# Substitutions in a nanobody against a CBM-cenC domain-containing protein

The target is a CBM-cenC domain-containing protein from Bacteroidota.

Target sequence: MNNFECQQNYAVVCCITTEIVTNPYKTGINTSASVLKVTDNGTDAWDALVFDLGAAINLSTKNKLKIKIYSTKAVPLLAKLEGGSSGAKEVWGAITTANAWTEYTFDFSDQSAANHKKIVLFFNGGASDGTATDIYYIDDLKWE

Starting nanobody, numbered sequentially: EVQLVESGGGLVQAGGSLRLSCVASGITLSDDFLAWYRQPPGNERDWVATIVNDDTFYADSVKGRFTVSRDNAKNTLYLQMNSLEPEDTATYYCWDQGHRIWGQGTLVTVSS

All structures and outcomes here are computed predictions, untested by experiment.

Step 1. V52G/F57P alters two CDR2 residues of the binder: V52 rests on target W92, and F57 on target W92 and G93. For this variant, the predicted strength of binding shrinks. G52 only grazes the tryptophan, P57 lies against target A94, and binder F33 loses target P76. Binder N53 gains a hydrogen bond to the target E90 backbone and binder Q97 reaches W92, but these apparently cannot replace the lost hydrophobic packing.

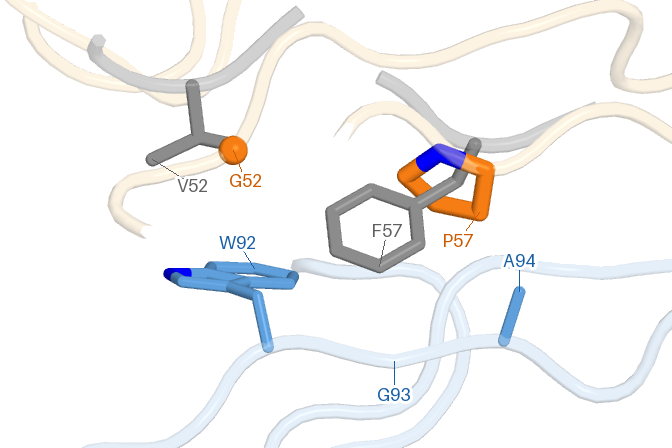
V52G/F57P beside target W92, G93 and A94, with old side chains gray, new ones orange and target residues blue. Dashes in these pictures mark polar contacts in a single prediction; only those that persist from model to model count as bonds in the text.

Step 2. T50V/V52L/R100N changes V52 and two binder residues with only light contacts, T50 at target P76 and R100 at target A45 and W46. According to the prediction, the variant binds far worse than the starting design. It cannot be placed reliably, so no contacts explain the loss.

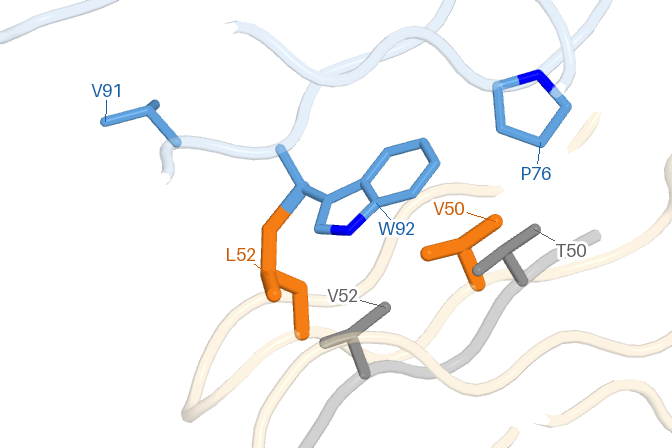
T50V and V52L near target P76, V91 and W92.

Step 3. F57L/Y58K/R100F replaces the binder's ring on target W92 and G93, along with Y58, which brushes target T96, and R100 in CDR3. Per the model, this probably impairs recognition severely. No dependable binding mode emerges. Leucine may cover the target less well than a flat ring, but its effect is not isolated.

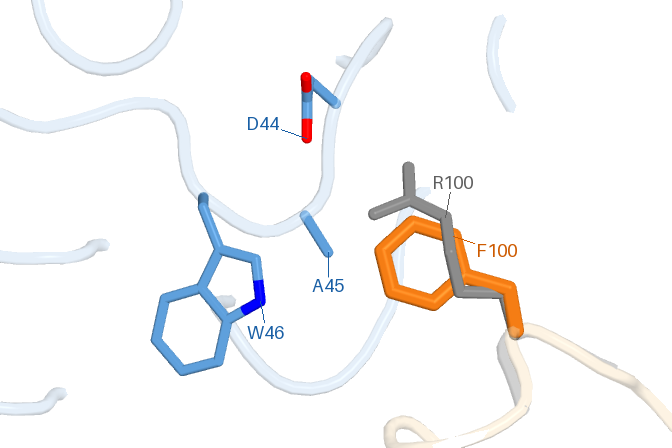
R100F near target D44, A45 and W46, with the variant overlaid on the earlier design's pose.

Step 4. F33M/T50Y changes F33 in CDR1, which lies against target P76 and W92, and T50, which just reaches P76. In the prediction, the pair seems to help binding greatly, and it becomes the best design so far. M33 keeps both contacts and adds target G125, while Y50 meets target P76, W92 and G93 and hydrogen-bonds to the G93 backbone. Flexible methionine may fit this surface better and tyrosine may fill spare room, but this step cannot divide the credit.

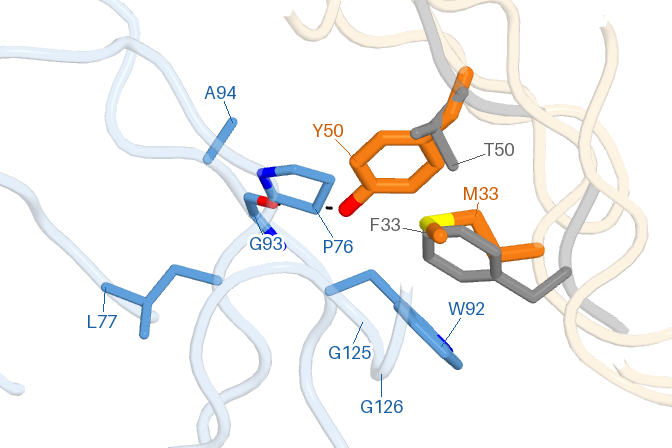
F33M/T50Y among target P76, W92, G93 and G125.

Step 5. Q97E/R100K alters CDR3 of the new design. Q97 contacts target W92 and G125 and hydrogen-bonds to the G125 backbone, while R100 skims target A45, W46 and G126. The modelled strength of binding falls. E97 retains only a faint contact with G125, and K100 has no stable partner. Unlike glutamine, a glutamate side chain cannot donate a hydrogen bond, which may matter in this setting.

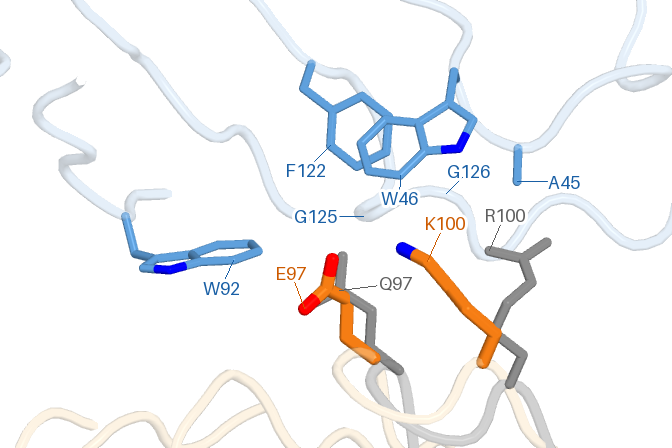
Q97E/R100K near target A45, W46, W92, G125 and G126.

Step 6. V52P/F57S replaces two binder side chains that sit on target W92. The variant is predicted to bind far worse than the best design so far. Its position on the target is uncertain, but as in step 1, reduced hydrophobic cover on W92 is a plausible cause. Proline may also distort CDR2.

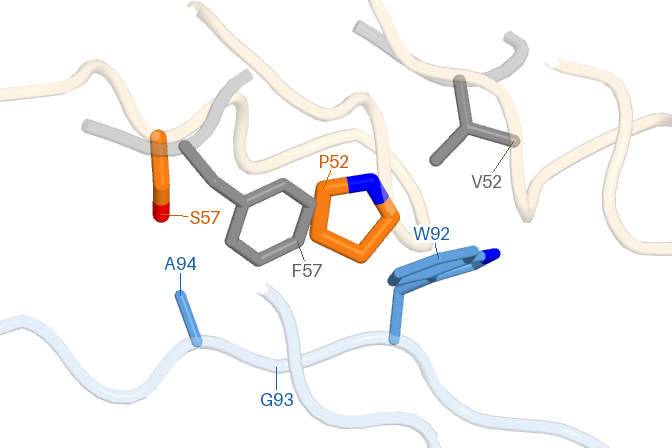
V52P/F57S beside target W92, G93 and A94.

Step 7. D55E/Q97E/R100K repeats the substitutions of step 5 and also lengthens binder D55, which has no lasting target contact. Per the model, recognition probably stays about the same, and the variant is not adopted. E97 grazes target W46 and G126, while E55 and K100 find no steady partner. Only D55E separates this variant from that of step 5, so it may compensate, though no direct contact shows how.

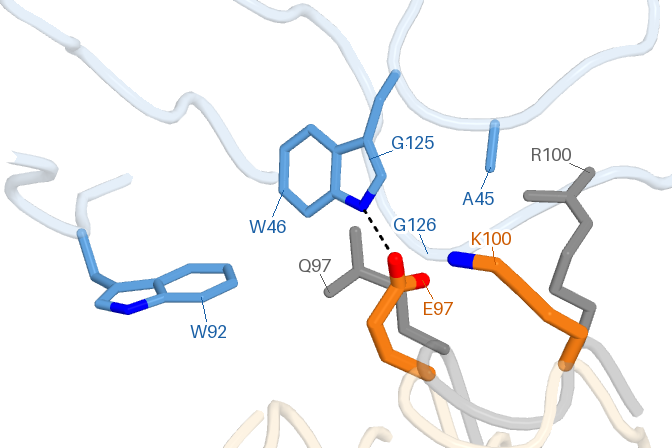
Q97E and R100K near target W46, W92, G125 and G126.

Step 8. Y58H/A59G changes two CDR2 residues that lightly touch target T96, with A59 also brushing target A74. The pair seems to hurt predicted binding. Both new residues still skim T96, so the contacts explain little. Glycine might loosen the backbone beside binder D60, which hydrogen-bonds to target T96 and T97 in the starting design.

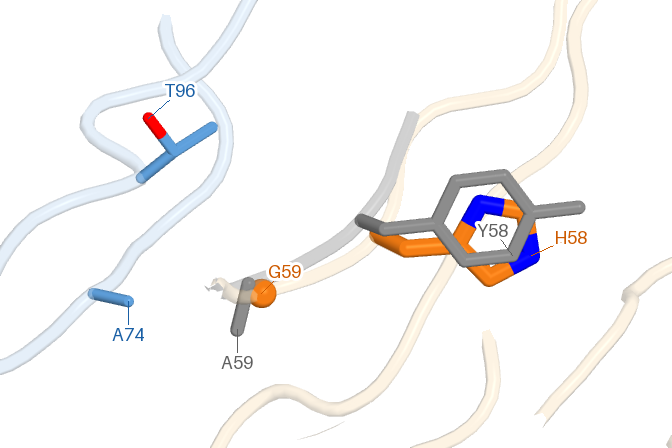
Y58H/A59G near target A74 and T96.

Step 9. M33Y/V52A replaces binder M33, which spans target P76, W92 and G125, and trims V52 on W92. The computed strength of binding shrinks sharply. Both positions still contact W92 and Y33 keeps P76, but it misses G125. A rigid ring may fit less well than methionine, and alanine offers less nonpolar surface than valine.

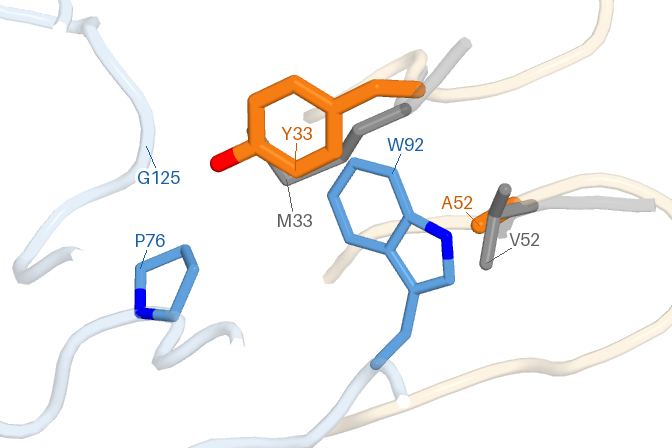
M33Y/V52A beside target P76, W92 and G125.

Step 10. Y50R/F57W/Y58W exchanges three binder aromatics: Y50 on target P76, W92 and G93, F57 on the latter two, and Y58 near target T96. According to the prediction, the variant binds far worse than the best design so far. No trustworthy arrangement results. A charge beside a nonpolar patch or crowding by the larger rings could be responsible.

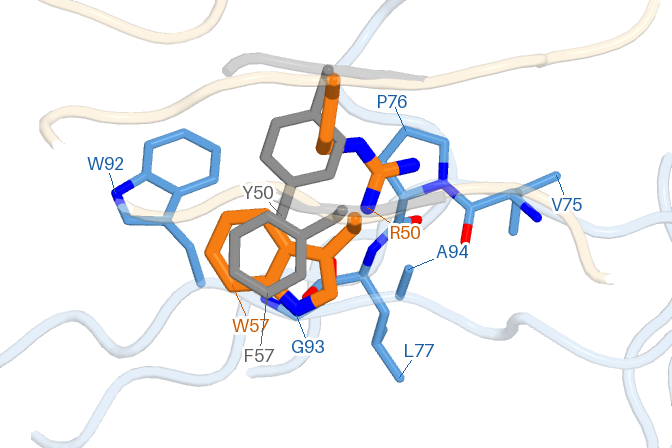
Y50R and F57W near target P76, W92 and G93, with the variant overlaid on the earlier design's pose.

Step 11. Y50T/R100K removes the binder tyrosine that hydrogen-bonds to target G93 and shortens the basic side chain near target W46. Per the model, recognition probably remains intact, and the best design so far stands. T50 only brushes target P76, but K100 settles against W46. Binder D32 gains a hydrogen bond to target W92, while binder Y37 and F57 reach target P76 and A94, respectively. These contacts may offset the tyrosine's loss, and the result hints that M33 matters more in step 4.

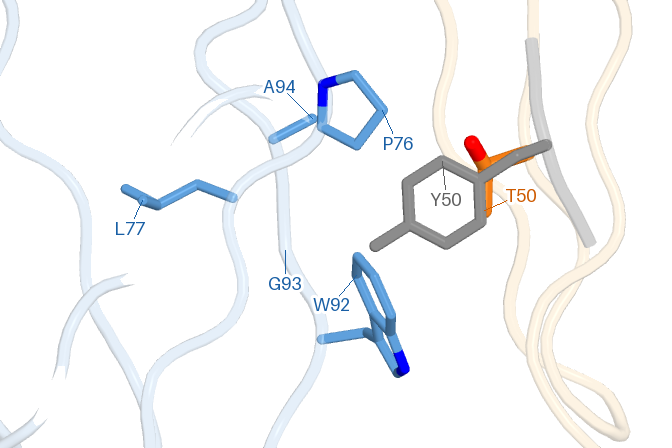
Y50T beside target P76, W92, G93 and A94.

Step 12. M33L/Y58A/A59T replaces the methionine on target P76, W92 and G125 and the two binder residues skimming target T96. In the model, this seems to hurt binding badly. L33 keeps P76 and W92 but not G125, and binder Q97 loses its hydrogen bond to that glycine. The light contacts at 58 and 59 persist. Branched leucine may fit poorly, although altered support for CDR2 could also contribute.

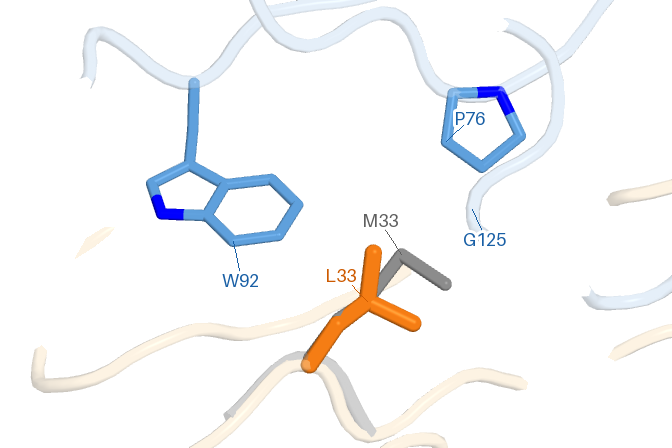
M33L beside target P76, W92 and G125.

Step 13. M33I/A59Y changes the same methionine and enlarges binder A59, which lies at the edge of target A74 and T96. The predicted strength of binding drops steeply. The complex is too uncertain to assign contacts, leaving branching at 33 and bulk at 59 as possible causes.

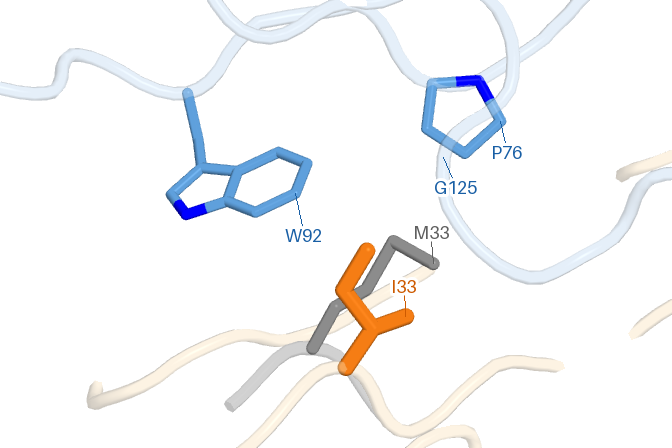
M33I beside target P76, W92 and G125.

Step 14. F57I/Y58N/R100M replaces the phenylalanine on target W92 and G93 and two lightly engaged binder residues. The variant is computed to bind far worse than the best design so far and has no reliable placement. Every variant lacking F57 fares worse, suggesting that its phenyl ring suits this surface, though each carries other substitutions.

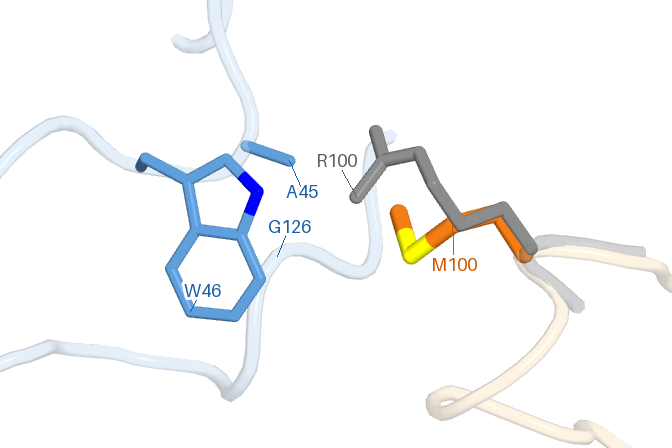
R100M near target A45, W46 and G126, with the variant overlaid on the earlier design's pose.

Step 15. A59R/W95N changes binder A59, near target A74 and T96, and W95 in CDR3, which rests on target A127. Per the model, recognition is probably much impaired. R59 leans on A74 and binder Q97 gains target G126, but N95 scarcely reaches G126 and A127. A small polar amide is likely a poor replacement for a broad ring against this loop, and the arginine may add to the cost.

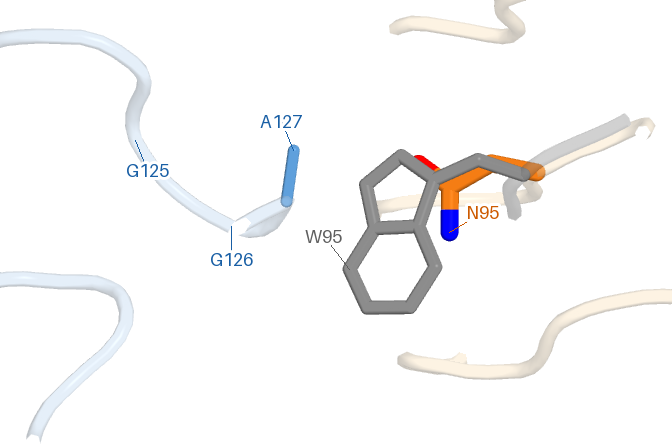
W95N beside target G125, G126 and A127.

Step 16. Y50T/D55E/Q97E replaces binder Y50 and Q97, which hydrogen-bond to the backbones of target G93 and G125, and the noncontacting D55. The combination seems to help predicted binding and becomes the best design so far. E97 now lies against target W46, W92 and G125 and hydrogen-bonds to the G126 backbone. T50 grazes target P76, and E55 remains free. As in step 11, binder D32 bonds to W92 and binder Y37 reaches P76, while binder W47 adds target T96. Since E97 engages poorly in steps 5 and 7, its fit may depend on the smaller T50, the retained R100, or both.

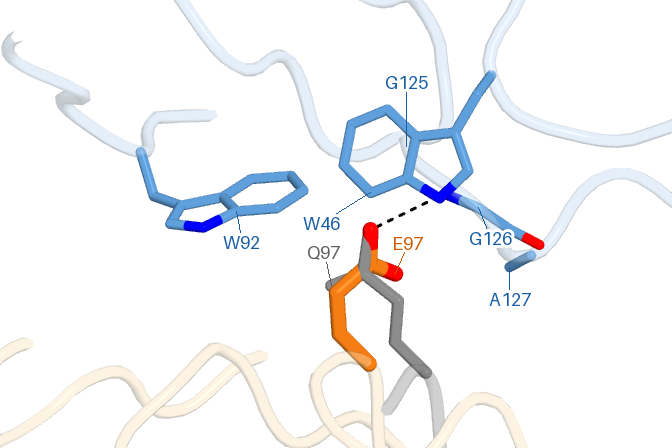
Q97E among target W46, W92, G125, G126 and A127.

The best design overall is that of step 16. It differs from the start by F33M/D55E/Q97E and is predicted to bind far better, with a confidently modelled interface.

Final sequence: EVQLVESGGGLVQAGGSLRLSCVASGITLSDDMLAWYRQPPGNERDWVATIVNDETFYADSVKGRFTVSRDNAKNTLYLQMNSLEPEDTATYYCWDEGHRIWGQGTLVTVSS

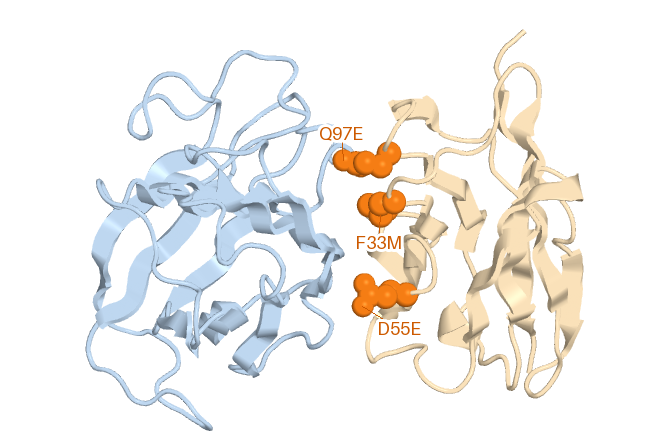
The final complex, with the target pale blue, the binder pale orange and the side chains that differ from the start as orange spheres.

The predictions favor nonpolar cover around target W92 and P76, supplied by a flexible methionine at binder position 33, valine at 52 and phenylalanine at 57, with a hydrogen bond from D32. Along the target's N124 to A127 loop, they favor the binder's aromatic W95, and E97 when accompanied by T50, E55 and R100. Position 50 accepts threonine or tyrosine, depending on the other substitutions.

Binder framework residues, never varied here, complete the modelled interface. Y37 hydrogen-bonds to target N124, W102 rests on target A127, and W47 covers target A74 to P76. D60 hydrogen-bonds to target T96 and T97, and E44 forms a salt bridge with target K73 despite lying near the like-charged target D134.

The predictions disfavor tyrosine, leucine or isoleucine at binder position 33 and replacement of V52, F57 or W95. They also disfavor changes at Y58 and A59, light as those contacts are. Because every step combines substitutions, these preferences are firmer for the combinations than for any single residue.